# Side-chain replacements in a minibinder against a Chloroflexota nucleoside deaminase

The target is a nucleoside deaminase from Chloroflexota.

Target sequence: MPQTKQSKHEHYMQRCLEVARSAVKAGNLGVGSVIVKDETIVAEAGETLPAQPDPAGHAELIAIRRACQILNTLDLSDCILYTTAEPCWMCSYAIRATGIQQVVCGAATPDVGGISTAYPLLTDATISGWGPPPHVTTGVLAAECAAVRQLPPKQ

Starting binder sequence: MKKRRITKKDLKEVEEFIDKLIENLEFFVNRAKEPQLAELAVFAFEKSFDYYFYKNGYEDEDYYKQKKKFEKRIRKIMKKWYKRMRKQ

The predicted pose of the binder on its target:
């Protein structure tokens, strides 16, 4: 196992990149997400939509739903979400609604991201129906994450 | 940029995307305990709908046709939600 917090983040982000590359080979956009509990990956997902949908948030959402099913709970507050792309607004809602308290992402998602846009839903501390927003670490393997997202789906 | 029409082939993929979006929205709305959170889920998922159509460059007429159907499905979900809250 990696010895530092940063090398642990890079370790799991490398797995996200592997998942993203598999998504590309399967004809999908290059986005991958994993959910970690107690230093164990409990769920992972790549983008699964083969056409030109808006898939940037779907890898995160699929991974979250899988984690809930595998752990038999809607409470993911002891989990860390790793993803190659900044979560979109939809996925940011899902992250907040399940209580995930740590998010680690690679590349920004301009236009619809829940961190970097005018609607920073992921980090918004003013939403009283939820507890505090998750801790967010950005830029982990950002160049690699941006590169895989730019790969054309299908060969 | 050049806008395009939804073809017959595109329509199947668009409907599948919307069905998945509605399924996920309903999952989270059904678990919202306050009107603010249910409405926020609708807001966040509508943004995903809007961005999908923007990214694919569909003509405004096709977007509005699908948006109207999407909003009708949301109204059904929210009507059920408010009915449950009144009883609880």
């Amino acid at each position: 196992m990696p010895q530092t917090k940063q090398s642990k983040h890079e370790h799991y982000m490398q797995r996200c990149l592997e998942v993203a590359r598999s998504a590309v080979k399967a004809g999908n956009l290059g986005v991958g997400s994993v959910i970690v509990k107690d230093e164990t990956i409990v769920a992972e997902a790549g983008e699964t939509l083969p056409a030109q949908p808006d898939p940037a948030g779907h890898a995160e959402l699929i991974a979250i739903r899988r984690a809930c099913q595998i752990l038999n709970t809607l409470d993911l507050s002891d989990c860390i979400l790793y993803t190659t792309a900044e979560p979109c607004w939809m996925c940011s809602y899902a992250i907040r609604a399940t209580g995930i308290q740590q998010v680690v992402c690679g590349a920004a998602t301009p236009d619809v991201g829940g961190i970097s846009t005018a609607y920073p839903l992921l980090t918004d501390a003013t939403i009283s129906g939820w507890g505090p927003p998750p801790h967010v670490t950005t830029g982990v393997l950002a160049a690699e994450c941006a590169a895989v997202r730019q790969l054309p789906p299908k060969q | 940029m050049k806008k395009r029409r939804i073809t017959k082939k595109d329509l199947k993929e668009v409907e599948e995307f919307i069905d998945k979006l509605i399924e996920n929205l309903e999952f989270f709305v059904n678990r919202a305990k306050e009107p603010q959170l249910a409405e926020l889920a609708v807001f966040a998922f509508e943004k995903s709908f809007d961005y999908y159509f923007y990214k694919n460059g569909y003509e405004d007429e096709d977007y509005y046709k699908q948006k109207k159907k999407f909003e009708k499905r949301i109204r059904k979900i929210m009507k059920k939600w408010y009915k449950r809250m009144r009883k609880q």

Every structure and binding outcome described here comes from computation rather than experiment.

## Step 1: R4->H, A44->M and N56->H

Binder A44, in helix 2, rests against target W89, while loop residue R4 and helix 2 residue N56 make no lasting contact. As long as these replacements are included, the binder is predicted to fall far short of the starting design, which remains the working design. The variant cannot be placed reliably on the target. Methionine may crowd W89, but its effect is not isolated.

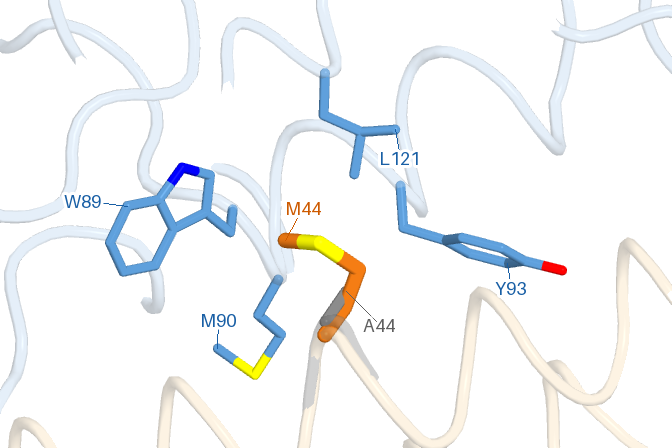
Binder A44->M, overlaid on the earlier pose, with the old side chain gray, the new one orange and target W89, M90, Y93 and L121 blue. Only one of the repeated predictions is pictured each time, with dashes for its possible hydrogen bonds; the text counts only contacts that most of the models share.

## Step 2: L37->A

Binder L37, in helix 2, lies against target G129 and W130 and makes a backbone hydrogen bond to target Y93. The predicted effect of alanine is a much looser hold, with no dependable binding orientation. Since alanine retains the backbone groups, lost side-chain packing is the likely cause.

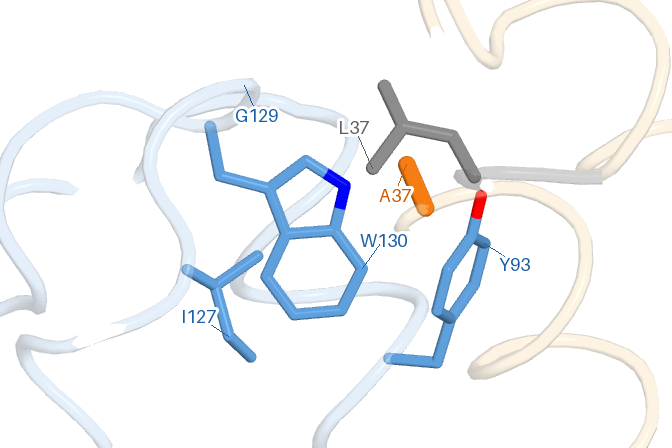
Binder L37->A beside target Y93, I127, G129 and W130.

## Step 3: N24->E, L40->K and Y51->K

Binder N24, in helix 1, touches target L61 and hydrogen-bonds to R65. In helix 2, L40 sits among target Y93, L121, I127 and W130, and binder Y51 meets target V112. The variant is predicted to bind worse, and its placement is uncertain. Putting charges against nonpolar surfaces is plausibly costly, though no one replacement can be blamed.

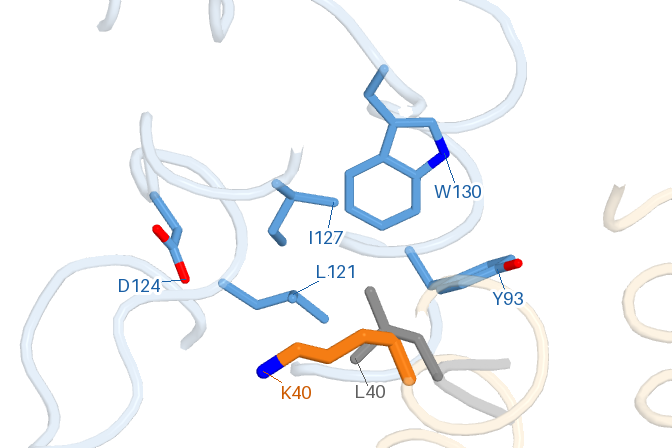
Binder L40->K among target Y93, L121, D124, I127 and W130.

## Step 4: F27->W

Binder F27, in helix 1, leans on target L74. With tryptophan in its place, predicted binding worsens. No trustworthy contacts emerge, but the larger ring system may fit poorly beside L74.

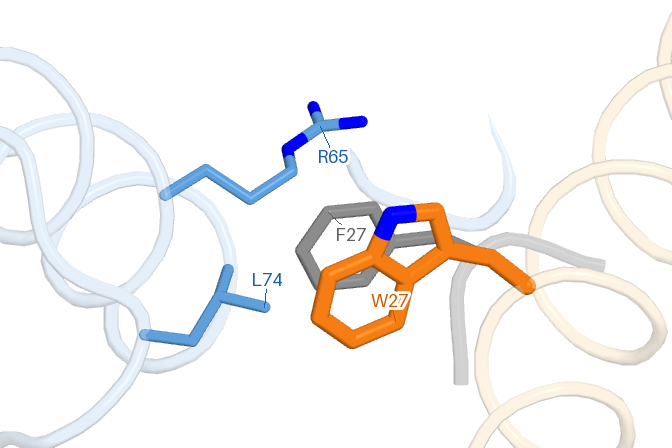
Binder F27->W next to target R65 and L74.

## Step 5: L40->F, Y51->L and Y52->Q

In binder helix 2, L40 fills the target patch around Y93 and W130, Y51 touches target V112, and Y52 has no consistent partner. Together, the replacements yield a much looser binder in the prediction, without a well-defined complex. The patch may need leucine's shape as well as its hydrophobicity, although the lost tyrosines could also matter.

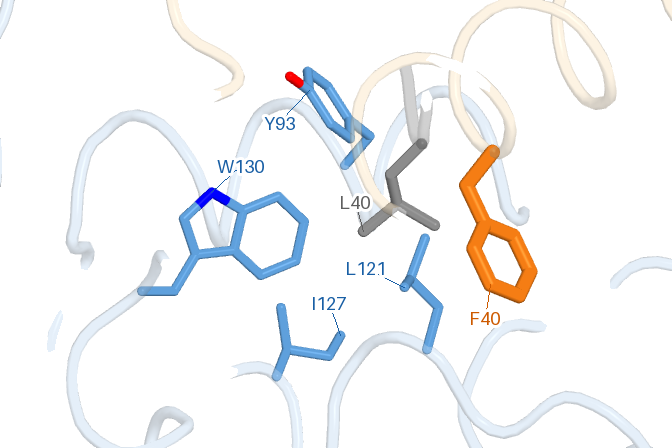
Binder L40->F among target Y93, L121, I127 and W130.

## Step 6: L40->D

This step changes only binder L40, which contacts target Y93, L121, I127 and W130. The variant is expected to underperform the working design by a wide margin and finds no reliable position. Aspartate probably both removes hydrophobic packing and puts a charge where it is hard to bury.

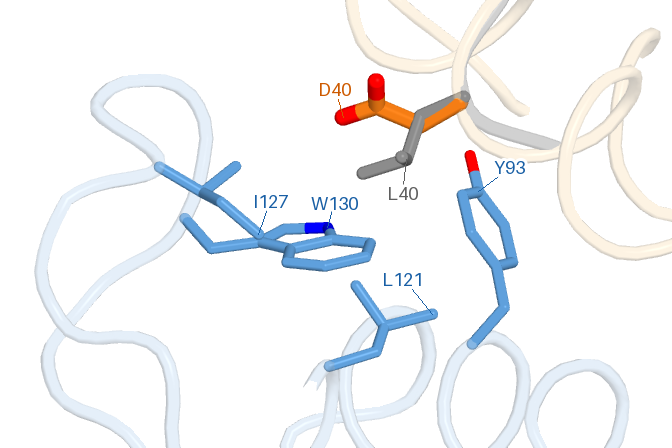
Binder L40->D, overlaid on the earlier pose, with target Y93, L121, I127 and W130.

## Step 7: K20->F, K55->F and W81->F

Binder K20, K55 and W81, in helices 1, 2 and 3 respectively, have no persistent target contacts. As long as these replacements are included, the binder is predicted to far outbind the working design, and all three are carried forward.

F20 settles against target H58, L61 and I62, and F55 against target P55, while F81 stays off the interface. Binder L21 also gains contact with target M90, and binder K47 with target Y119. The rings at 20 and 55 probably bury additional nonpolar surface, but the individual contributions cannot be separated.

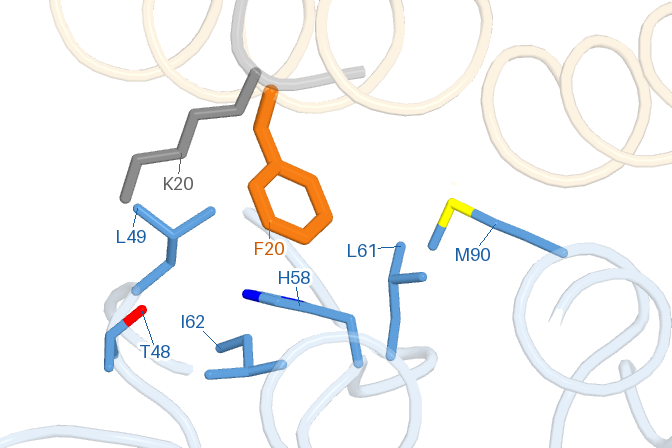
Binder K20->F near target T48, L49, H58, L61, I62 and M90.

## Step 8: S48->N

Binder S48, in helix 2, touches target M90. The computed effect of asparagine is a tighter hold, and N48 joins the working design. It keeps the contact and adds a hydrogen bond to the M90 backbone, while binder Y51 gains contact with target W89. The longer amide side chain likely reaches a backbone partner that serine cannot.

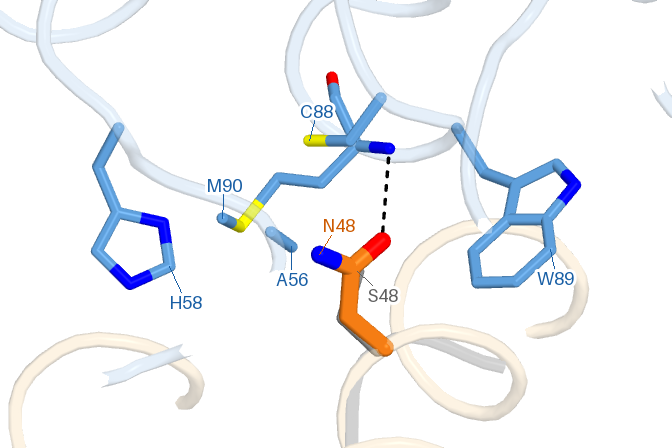
Binder S48->N beside target A56, H58, C88, W89 and M90.

## Step 9: F20->H, R31->V and N48->Y

Binder F20 now contacts target L49, H58, L61, I62 and M90. Binder R31, also in helix 1, touches target L74, and N48 bonds to the target M90 backbone. The variant is predicted to bind much worse and has no credible placement. A more polar ring at 20, a shorter side chain at 31 or excess bulk at 48 could each contribute.

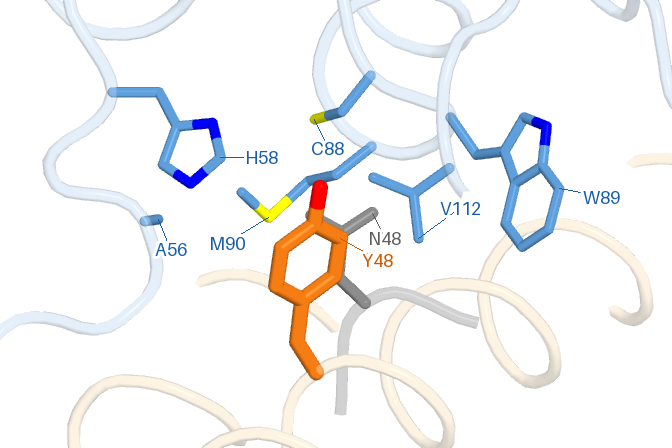
Binder N48->Y with target A56, H58, C88, W89, M90 and V112.

## Step 10: F17->Y, Y54->E and F55->K

Binder F17, in helix 1, lies against target D54 and H58. In helix 2, Y54 has no regular partner and F55 covers target P55. With these replacements, modelled binding worsens sharply.

Y17 touches target Q52 instead, K55 touches target D54, and E54 remains unengaged. Binder K47 loses target Y119, binder Y51 loses target P55, and binder N48 loses its hydrogen bond. These scattered losses suggest that the combination shifts how helix 2 sits.

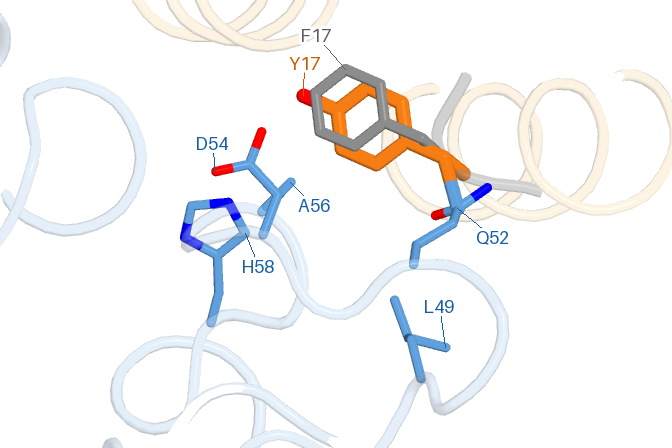
Binder F17->Y near target L49, Q52, D54, A56 and H58.

## Step 11: L37->F, F43->L and K47->R

Along binder helix 2, L37 meets target Y93, G129 and W130, F43 meets target Y119, and K47 spans target W89 and Y119. The replacements yield a far looser binder in the prediction, with no settled orientation. Crowding by a ring at 37 is one possibility, but there are no reliable contacts to confirm it.

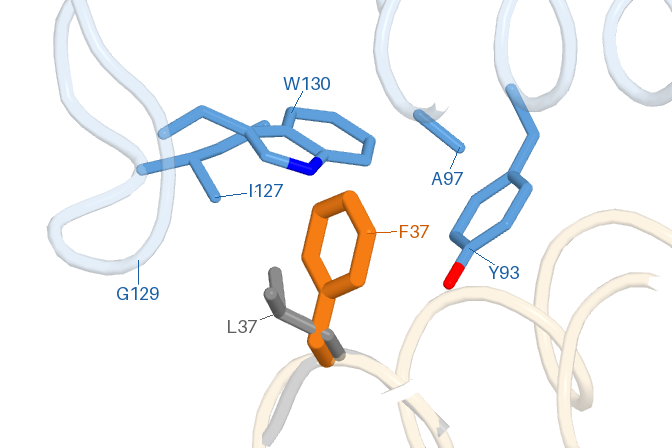
Binder L37->F, overlaid on the earlier pose, with target Y93, A97, I127, G129 and W130.

## Step 12: F43->K

Binder F43 rests on target Y119. With lysine there, the binder is expected to perform about like the working design, which keeps F43. K43 still touches Y119, and binder Y52 gains contact with target P53. Lysine's hydrocarbon stem may substitute for the ring while its charge stays in water.

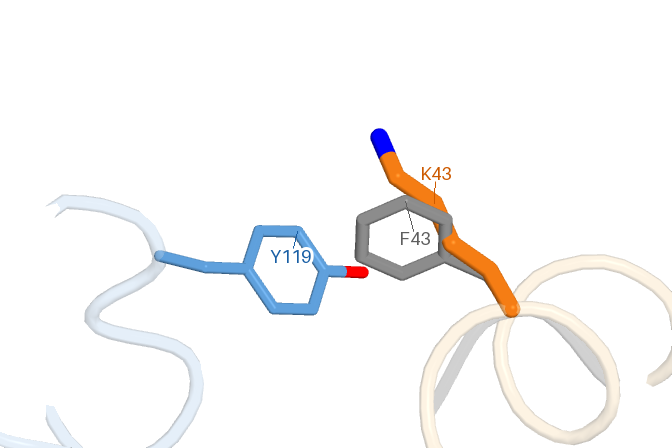
Binder F43->K beside target Y119.

## Step 13: F20->D, N24->I and Q36->K

Binder F20 occupies the target surface around L61 and I62. Binder N24 touches target L61 and hydrogen-bonds to R65, and Q36, in helix 2, hydrogen-bonds to target S128. As long as these replacements are included, the binder is predicted to trail the working design by far.

D20 makes no lasting contact, I24 only grazes target R65, and K36 just brushes target T126. Binder F27 loses target R65, binder F28 loses target L61, and the N48 hydrogen bond disappears. The combined loss of packing and hydrogen bonds probably explains the decline.

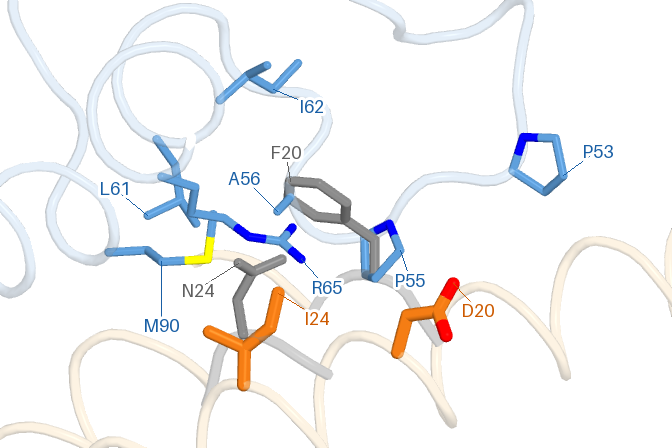
Binder F20->D and N24->I with target P53, P55, A56, L61, I62, R65 and M90.

## Step 14: E34->Y, A41->W and F45->H

Binder loop residue E34 skims target G129, while A41 and F45, in helix 2, press on target Y93 and M90 respectively. The predicted effect of the replacements is a much looser hold, and the complex is poorly defined. Tryptophan may overfill alanine's space, and histidine may suit M90 less well, but neither effect is tested alone.

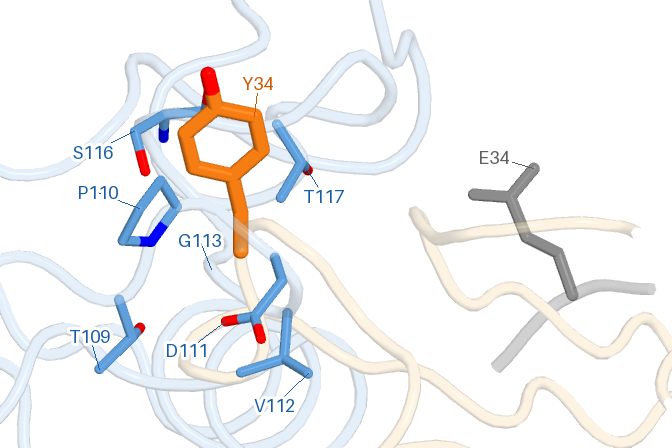
Binder E34->Y, overlaid on the earlier pose, with target T109, P110, D111, V112, G113, S116 and T117.

## Step 15: E13->N

Binder E13, in helix 1, touches target loop residues P50 and Q52. The variant is predicted to bind about as well, and the working design keeps E13. N13 retains only the P50 contact, suggesting that neither the charge nor the contact with Q52 matters much here.

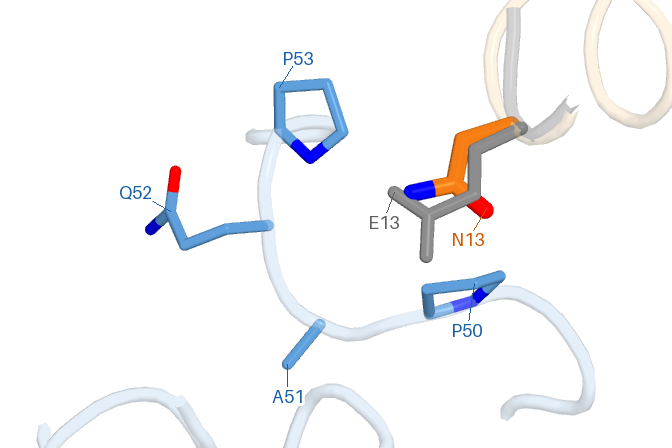
Binder E13->N beside target P50, A51, Q52 and P53.

## Step 16: F17->A

Binder F17 lies against target D54 and H58. When it is trimmed to alanine, computed binding worsens, so F17 stays. A17 touches target P55, and binder E13, E16 and F20 gain contact with target P53, but F20 loses target H58, L61 and I62. The ring at 17 probably helps keep F20 seated on that surface.

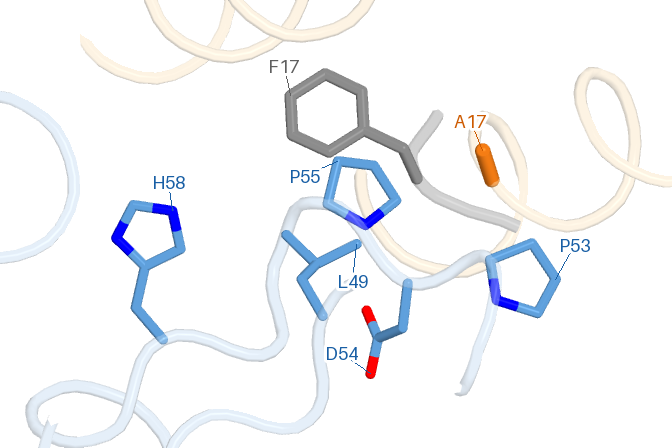
Binder F17->A near target L49, P53, D54, P55 and H58.

## The resulting design

The best design carries K20->F, S48->N, K55->F and W81->F. It is predicted to bind far better than the starting binder, and its interface is modelled with confidence.

Final binder sequence: MKKRRITKKDLKEVEEFIDFLIENLEFFVNRAKEPQLAELAVFAFEKNFDYYFYFNGYEDEDYYKQKKKFEKRIRKIMKKFYKRMRKQ

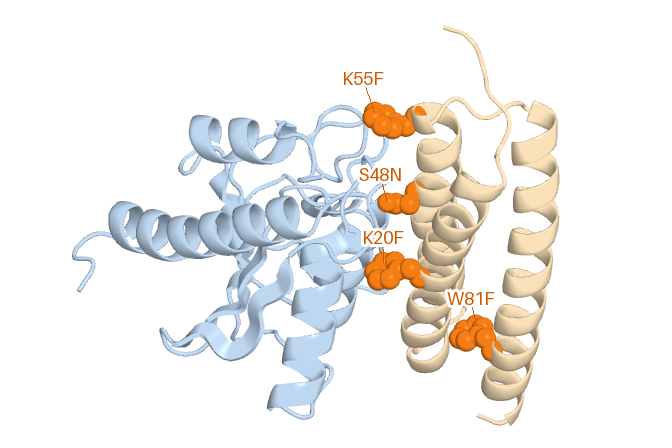
The whole final complex, with the target pale blue, the binder pale orange and the side chains that differ from the start as orange spheres.

## What this target wants from a binder

The predictions favor a largely hydrophobic face on helices 1 and 2, supported by well-placed hydrogen bonds. Single replacements give the clearest evidence. They favor leucines at binder positions 37 and 40 against the target's Y93 and W130 patch, phenylalanine at 17 against target H58 and at 27 against target L74, and asparagine at 48 to reach the target M90 backbone.

Combined replacements suggest, less directly, phenylalanine at binder position 20 against target L61 and I62 and at 55 against target P55. They are also consistent with keeping a hydrogen-bonding side chain at 24 and small ones at 41 and 44. Position 13 tolerates asparagine, and position 43 tolerates lysine.

The predictions argue against shortening binder F17 or L37 to alanine, enlarging F27 to tryptophan, or putting aspartate at 40. With less certainty, they also disfavor lysine or phenylalanine at 40, polar or charged side chains at 20, and bulky ones at 41, 44 or 48.